# Shaping a minibinder for a D-Ala-D-Ala carboxypeptidase

A loop tryptophan stands out at this site on a serine-type D-Ala-D-Ala carboxypeptidase, its broad indole ring offering a surface on which several side chains can rest.

Target sequence: MADRRLQYADEITLARIELMHPKIREEVREIYLQINTALPKGVRLRLSQTLRTFKEQDELFNKRPKVTNAKGGQSIHNYGLAFDIVILYDKDSNGSFETASWALDINFMKVVNFFKSKGWTWGGDWKSFKDYPHFEKTFGNTWQSLIVKKSAKDSNGNYYVIL

Starting 75-residue minibinder: RYALTIAKAELESGENIVYDEETGRYELTVLMPDPFSTKINDRIEITVYFELDEDGNVLDPVDEDGNPVELTILQ

Co-folded model of the target and the binder:
Amino acid sequence: MADRRLQYADEITLARIELMHPKIREEVREIYLQINTALPKGVRLRLSQTLRTFKEQDELFNKRPKVTNAKGGQSIHNYGLAFDIVILYDKDSNGSFETASWALDINFMKVVNFFKSKGWTWGGDWKSFKDYPHFEKTFGNTWQSLIVKKSAKDSNGNYYVIL
Amino acid sequence: RYALTIAKAELESGENIVYDEETGRYELTVLMPDPFSTKINDRIEITVYFELDEDGNVLDPVDEDGNPVELTILQ
Repeated sequence: MADRRLQYADEITLARIELMHPKIREEVREIYLQINTALPKGVRLRLSQTLRTFKEQDELFNKRPKVTNAKGGQSIHNYGLAFDIVILYDKDSNGSFETASWALDINFMKVVNFFKSKGWTWGGDWKSFKDYPHFEKTFGNTWQSLIVKKSAKDSNGNYYVIL
Repeated sequence: RYALTIAKAELESGENIVYDEETGRYELTVLMPDPFSTKINDRIEITVYFELDEDGNVLDPVDEDGNPVELTILQ
């Protein structure tokens, strides 16, 4: 029997999860399906960012006005160990999720608390340079320790650092 | 449509905000990942015009077309 939670899932998000590091990919998929299905009707969780390649990171670094201080390899996103969220709302009840929200409302915080309960670090808890949409699970690493690690290839042919 | 939270410290810093003394309104501009684009690096610029009441609460937040926007200040 097919997983009934998939009918409520955001297909863009499911595709983005498959780009993440193989060590956490299945965990993120399961957590996503659980929390997204638990959100009220007309509310949808989207992962706006997951894996960002080194090249994509350099492109973002070069954008003006400034978006990031991180060059390629200097973001946890570059290792598929981080993601950002946005909450989508169908405000008009017409089946279209036309409203995007980064507000720290009850639904946003429900998602935050659920990911935190599973051991994910929330950027909104940081003392300096808070990043409210951001979540990461680094297994004790920094980008400096990740960038020097050896890589392997997953079953989809995507490279990842061996943790 | 967009809903945003801004920290009070960000509002006070003034880097992304302009105050218009003639209208009494603030203009807040934020650059967010485009939530509806399939391209990971696409950004969307969101501009919100609003007032503050005597207690510092947001009044009448609207976009460039005058449509309501949800804006919350995180204390």

All structures and binding effects described here were computed, and none is a laboratory observation.

That tryptophan, target Trp102, initially touched binder Tyr2, Leu4, Met32, Pro35 and Ile46. The binder's first strand also formed backbone hydrogen bonds with target Ala100 and Trp102. Every swap below was made in the binder, and each variant was built from the running best and compared with it.

## 1. Ala7Asp

Binder Ala7, in the first strand, had no lasting contact with the target. Predicted binding was essentially unchanged by the swap, so the starting design remained the running best. Asp7 hydrogen-bonded to target Tyr132, a gain perhaps offset by the cost of stripping water from a carboxylate.

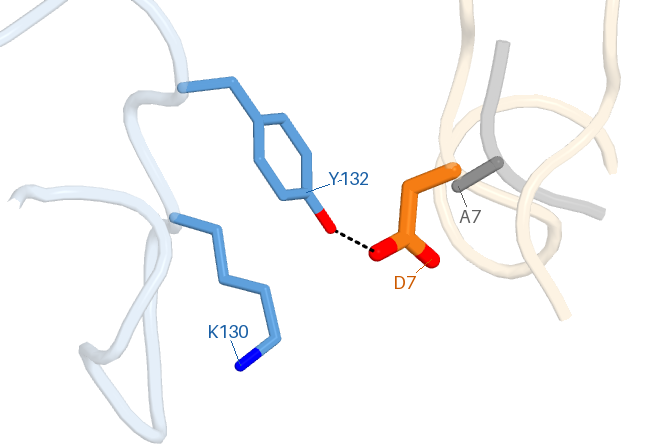
Ala7Asp, with the old side chain gray, the new one orange, and target Lys130 and Tyr132 blue. These views use one predicted model apiece and draw its polar contacts as dashes; the text goes by what most predictions agree on, which may be fewer bonds.

## 2. Ser37Asn

Binder Ser37, in a loop, hydrogen-bonded through its backbone to target Arg16. The variant was expected to bind about equally well and was set aside. Asn37 kept the same bond, which did not involve the side chain.

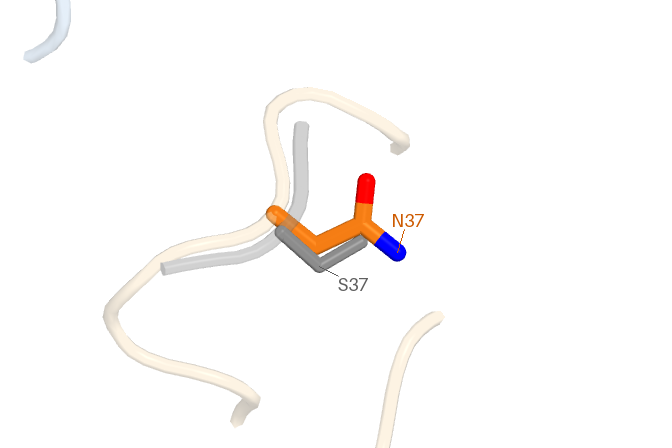
Ser37Asn, with no target residue near enough to draw.

## 3. Leu31Asn + Ile40Leu

Binder Leu31, in the third strand, rested on target Pro65. Binder Ile40, in a loop, touched target Gln49 and Glu56, with a backbone hydrogen bond to the former. The variant was predicted to bind far more tightly and became the running best.

Asn31 now met target Val67, Leu40 lay against target Arg16 and Gln49, and binder Arg1 gained a backbone bond with target Glu98. Leucine's different branching may have improved the fit, but neither swap was tested alone.

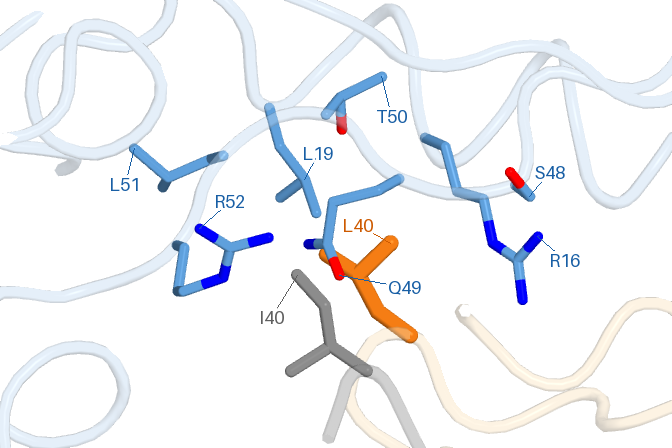
Ile40Leu among target Arg16, Leu19, Gln49 and neighbouring residues.

## 4. Pro33Leu

Binder Pro33, in the third strand, sat against target Ser48 and Gln49. With leucine there, the design was much less likely to bind, by the model, and was dropped. No reliable binding pose emerged. Proline's compact ring restricts the backbone and may have held a shape that leucine could not.

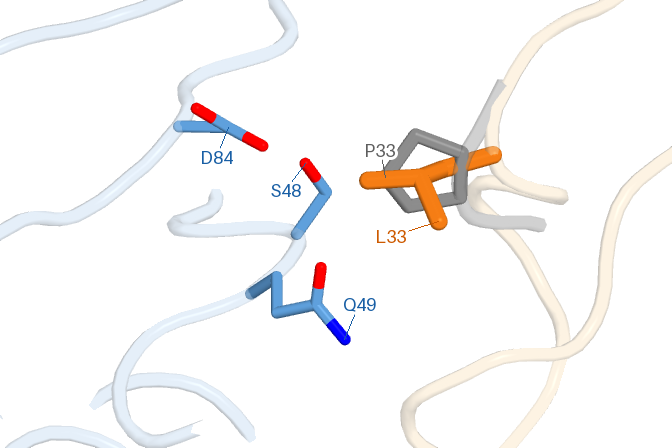
Pro33Leu beside target Ser48, Gln49 and Asp84.

## 5. Leu4Lys

Binder Leu4 lay on target Trp102. The swap was expected to reduce affinity sharply and was not kept. The binder could not be placed with confidence, plausibly because a flexible, charged side chain covered the indole poorly.

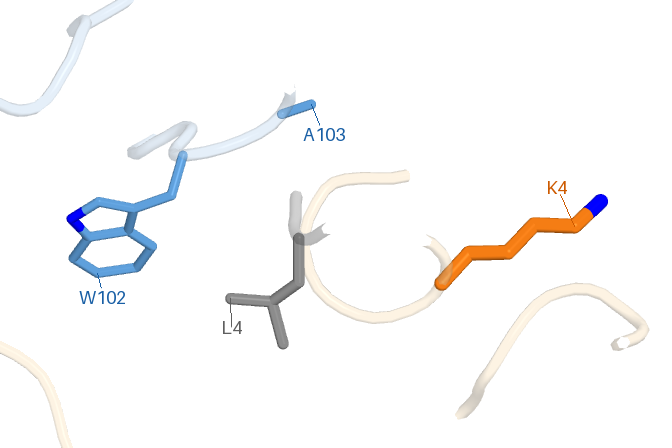
Leu4Lys, laid onto the earlier design's pose, near target Trp102 and Ala103.

## 6. Pro33Thr + Asn41Ser

Binder Pro33 touched target Ser48 and Gln49, while binder Asn41, in a loop, hydrogen-bonded to target Glu56. The variant was predicted to bind far more weakly and was discarded. Thr33 retained only the Ser48 contact, and Ser41 touched Glu56 without the bond. This again suggested a need for proline, although either swap could have contributed.

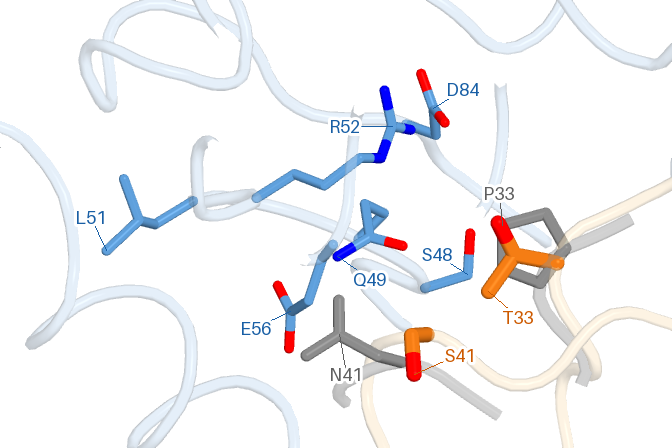
Pro33Thr + Asn41Ser near target Ser48, Gln49, Arg52 and Glu56.

## 7. Thr5Gln

Binder Thr5, in the first strand, touched target Leu104 and hydrogen-bonded to its backbone. Modelled affinity hardly moved, and the running best stood. Gln5 leaned on target Trp102 and Ala103 instead, and binder Glu15 formed a salt bridge with target Lys66. Losses elsewhere, including binder Ile46's contact with Trp102, may have balanced these gains.

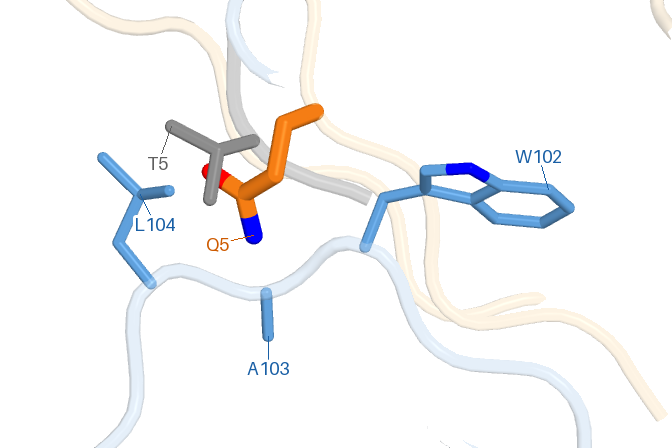
Thr5Gln alongside target Trp102, Ala103 and Leu104.

## 8. Pro35Ser + Ile46Arg

Binder Pro35, in a loop, nestled among target Val86, Ala100 and Trp102, its backbone hydrogen-bonded to target Arg46. Binder Ile46, in the fourth strand, also touched Trp102. By the model, binding became far less likely, and the pair was rejected. No dependable pose remained, possibly because both swaps brought polar groups to a largely nonpolar patch.

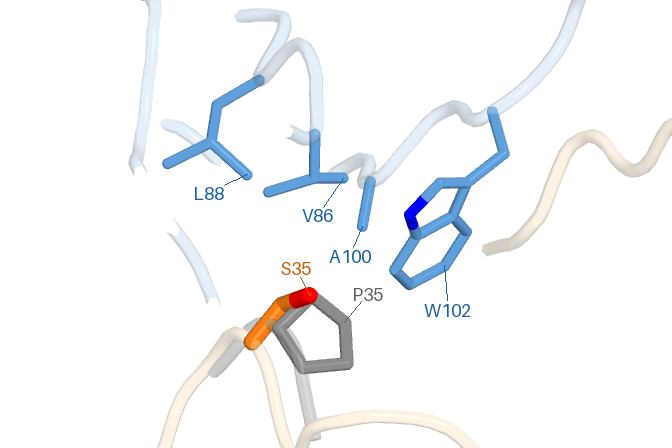
Pro35Ser amid target Val86, Leu88, Ala100 and Trp102.

## 9. Phe36Leu

Binder Phe36, in the same loop, lay across target Glu98, Thr99 and Ala100. This swap was expected to reduce affinity and was left behind. Leu36 no longer reached Thr99, and binder Arg1 lost its backbone bond with Glu98. A flat aromatic ring probably covered this target strand better than the smaller leucine.

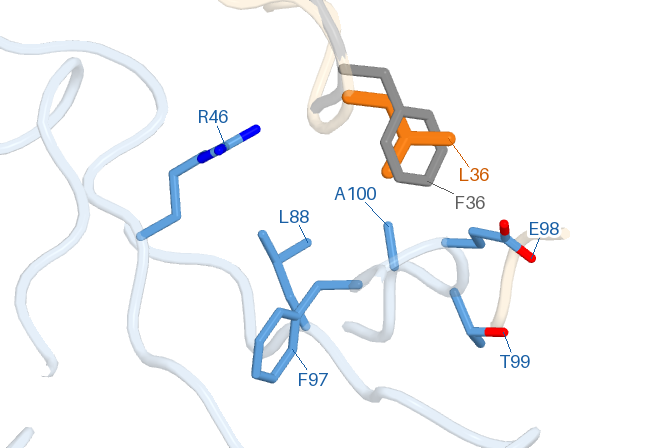
Phe36Leu near target Arg46, Leu88 and Phe97 through Ala100.

## 10. Thr5Val

Binder Thr5 still held its contact and hydrogen bond with target Leu104. The valine variant was predicted to bind more tightly and took over as the running best.

Val5 rested on target Trp102, binder Glu15 paired with target Lys66, and binder Thr29 met target Pro65. Glutamine had produced similar changes without benefit, so contacts alone did not explain the gain. Valine may have helped by being both nonpolar and well suited to a strand.

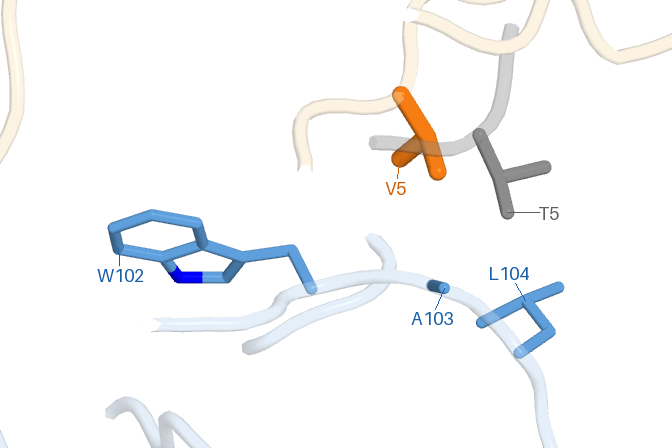
Thr5Val alongside target Trp102, Ala103 and Leu104.

## 11. Glu45Lys + Leu74Phe

Binder Glu45, in the fourth strand, grazed target Lys63, and binder Leu74, in the sixth, touched target Leu104 and Tyr132. Much weaker binding was predicted, and neither swap was kept. Lys45 brushed target Arg64 and Pro65, while Phe74 lost the Leu104 contact. Repulsion between positive charges, a poorly fitting ring, or both could have been responsible.

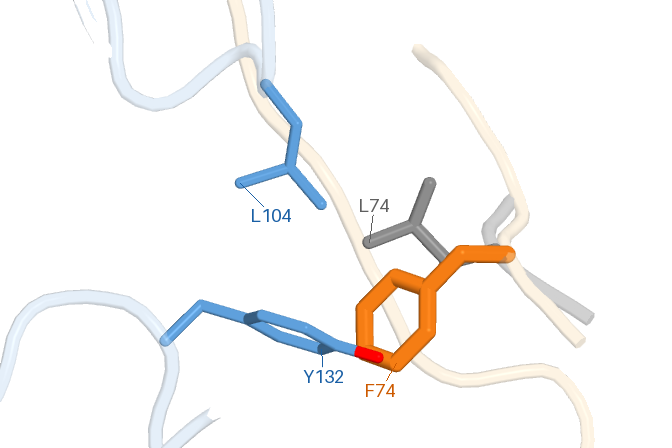
Leu74Phe beside target Leu104 and Tyr132.

## 12. Leu4Thr + Pro35Phe + Leu40Ala + Asn41Phe

Binder Leu4 and Pro35 both touched target Trp102. Binder Leu40 by now lay along target Ile12, Ala15, Arg16 and Leu19, and binder Asn41 hydrogen-bonded to target Gln49. The variant was far less likely to bind, by the model, and was abandoned. It had no trustworthy pose. Lost nonpolar surface at positions 4 and 40 and crowding at 35 and 41 were plausible but inseparable causes.

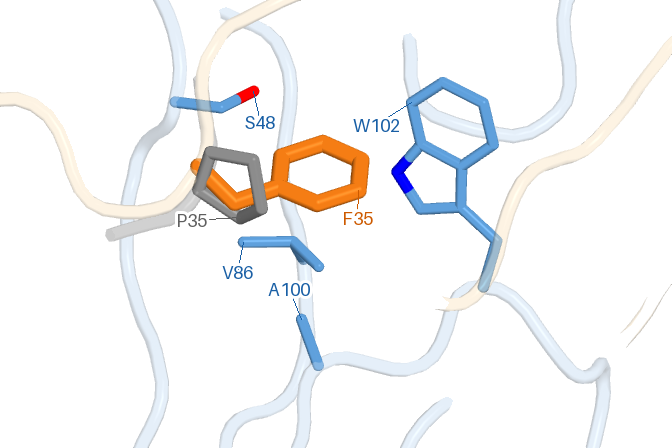
Pro35Phe among target Ser48, Val86, Ala100 and Trp102.

## 13. Ala3Arg + Ala7Val + Lys8Glu + Asn41Gly

Binder Ala3 touched target Ser101 and made backbone bonds with Ala100 and Trp102. Binder Ala7 skimmed target Tyr132, helical Lys8 had no steady partner, and Asn41 engaged target Gln49 and Glu56. Together the swaps were expected to enhance affinity, and all four entered the running best.

Arg3 kept the backbone bonds, reached target Thr99 and formed a salt bridge with target Asp105, despite the like charge of nearby target Lys91. Val7 settled against target Lys130 and Tyr132. Glu8 made no steady contact, and Gly41 only grazed Gln49. The salt bridge and added packing were likely contributors, though no swap was isolated.

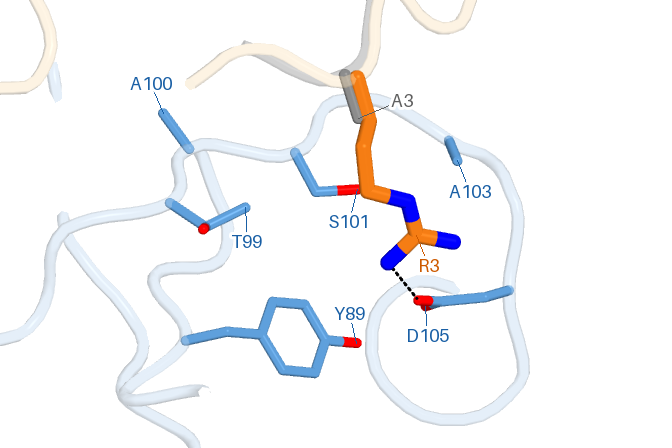
Ala3Arg near target Tyr89, Thr99, Ser101 and Asp105.

## 14. Leu4Met + Glu10Asp + Asn16Gln + Leu74Val

Binder Leu4 touched target Trp102, helical Glu10 brushed target Lys130, loop residue Asn16 met target Pro65, and Leu74 spanned target Leu104 and Tyr132. The variant was predicted to bind more weakly and was not adopted.

Met4 stayed on Trp102, but binder Val5 left it. Asp10 had no steady partner, Gln16 merely grazed target Lys66, and the shorter Val74 missed Leu104. Several small losses may have added up.

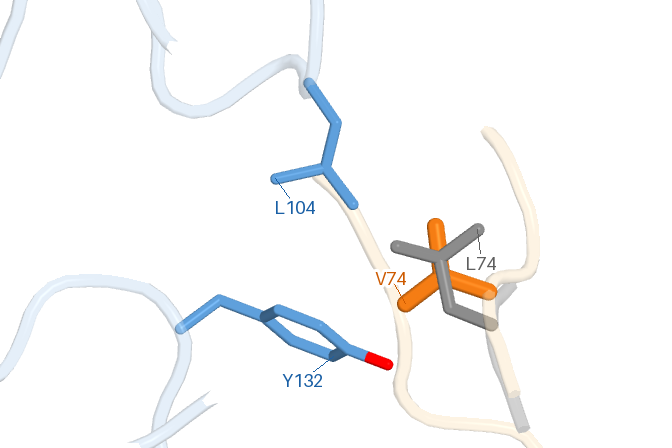
Leu74Val beside target Leu104 and Tyr132.

## 15. Asn16Asp + Met32Gln + Phe36Leu + Gln75Asp

Binder Asn16 rested on target Pro65, Met32 on target Trp102, and Phe36 on target Glu98 through Ala100. Binder Gln75's backbone hydrogen-bonded to target Tyr132. A large drop in affinity was expected, so the running best stayed. The pose was too uncertain to interpret. Phe36Leu had already been unfavorable alone, and a polar glutamine beside the indole may have compounded the loss.

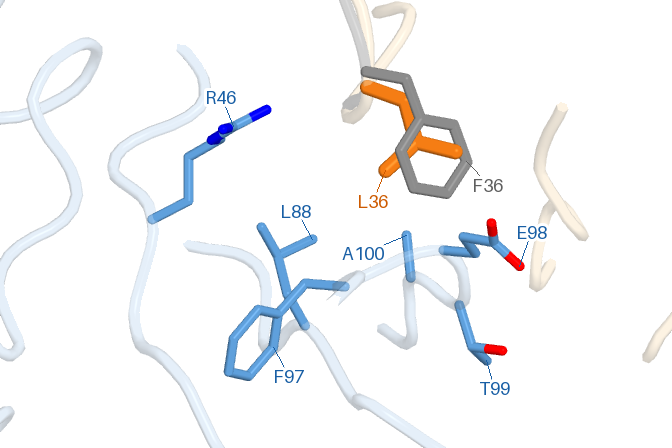
Phe36Leu near target Leu88, Glu98, Thr99 and Ala100.

## 16. Asn16His + Pro35Asn

Binder Asn16 touched target Pro65, and binder Pro35 sat among target Val86, Ala100 and Trp102. The model rated this variant much less likely to bind, and it was dropped. No convincing pose was found. Asparagine probably suited the nonpolar patch poorly, though an effect of His16 could not be excluded.

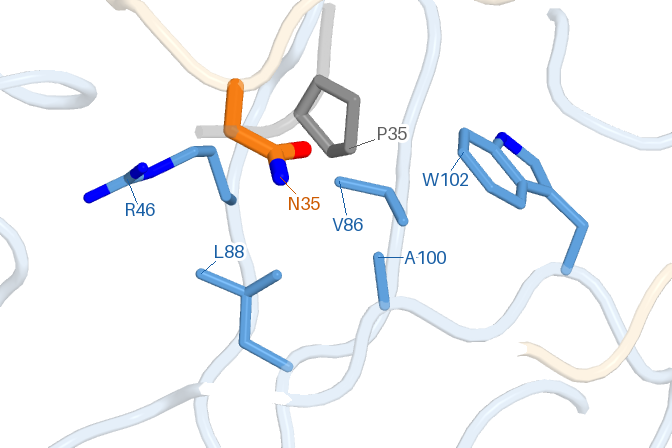
Pro35Asn, laid onto the earlier design's pose, near target Arg46, Val86, Ala100 and Trp102.

## 17. Tyr2Gln + Arg3Thr + Phe36Asn + Ser37Ala

Binder Tyr2 lay on target Trp102, Arg3 paired with target Asp105, Phe36 covered target Glu98 through Ala100, and Ser37's backbone bonded to target Arg16. These swaps were expected to reduce affinity greatly, and none was retained. The binder's placement became unreliable, perhaps because two aromatic rings and a salt-bridging charge were removed at once.

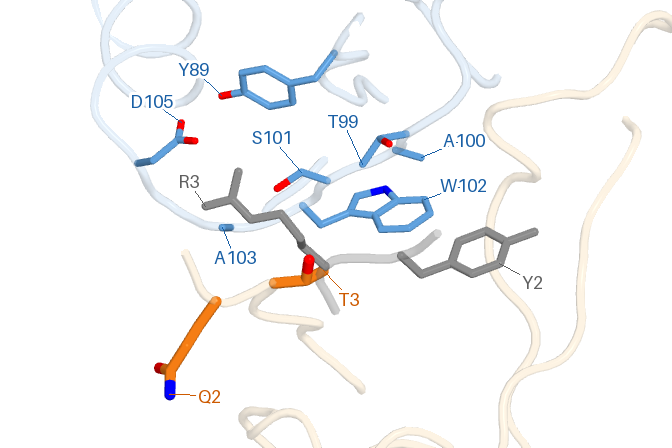
Tyr2Gln + Arg3Thr near target Thr99, Ser101, Trp102 and Asp105.

## 18. Pro35Gln + Leu74Thr

Binder Pro35 occupied the patch beside target Trp102, while binder Leu74 touched target Leu104 and Tyr132. The variant was predicted to bind far more weakly and was rejected. Like every variant that replaced Pro35, it lacked a credible pose. That pattern suggested a need for proline, although other swaps always accompanied its loss.

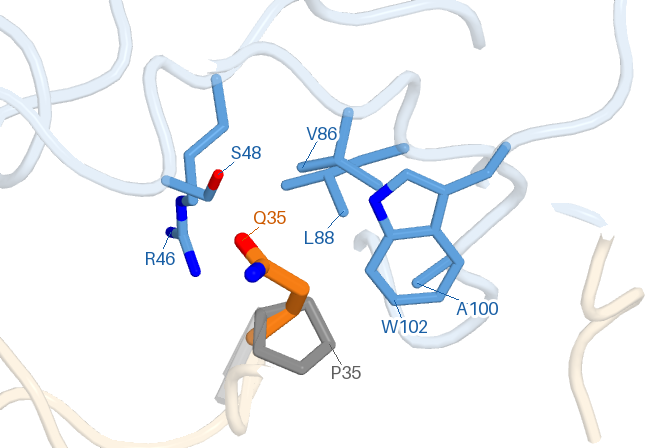
Pro35Gln among target Arg46, Val86, Ala100 and Trp102.

## The resulting design

Variant 13 was the overall best and was predicted to bind far more tightly than the start, with a confidently modelled interface. It carried Ala3Arg + Thr5Val + Ala7Val + Lys8Glu + Leu31Asn + Ile40Leu + Asn41Gly.

Final sequence: RYRLVIVEAELESGENIVYDEETGRYELTVNMPDPFSTKLGDRIEITVYFELDEDGNVLDPVDEDGNPVELTILQ

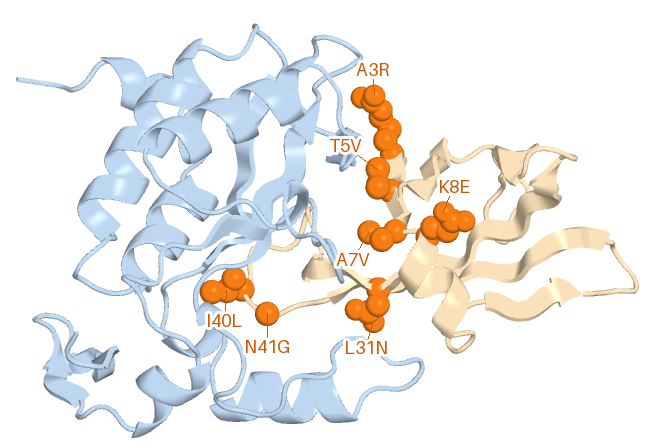
The final complex, with the target pale blue, the binder pale orange, and side chains that differ from the start as orange spheres.

## What this target wants from a binder

The predictions favor a binder strand paired with the backbone of target Ala100 and Trp102, and nonpolar cover for the indole from binder Tyr2, Leu4, Val5, Met32 and Pro35. Single swaps support leucine over lysine at binder position 4, valine over threonine or glutamine at 5, proline over leucine at 33, and phenylalanine over leucine at 36.

Combined swaps give less direct support to a rigid binder Pro35, Arg3 reaching target Asp105, and Asn31 beside target Val67. They also favor aliphatic side chains at three further spots: binder Val7 against target Lys130 and Tyr132, Leu40 against target Arg16 and Gln49, and Leu74 spanning target Leu104 and Tyr132.

The predictions argue against polar or charged replacements for the nonpolar residues around target Trp102, against removing binder Pro33 or Pro35, and against shrinking binder Phe36. An added hydrogen bond or salt bridge does not by itself ensure tighter predicted binding.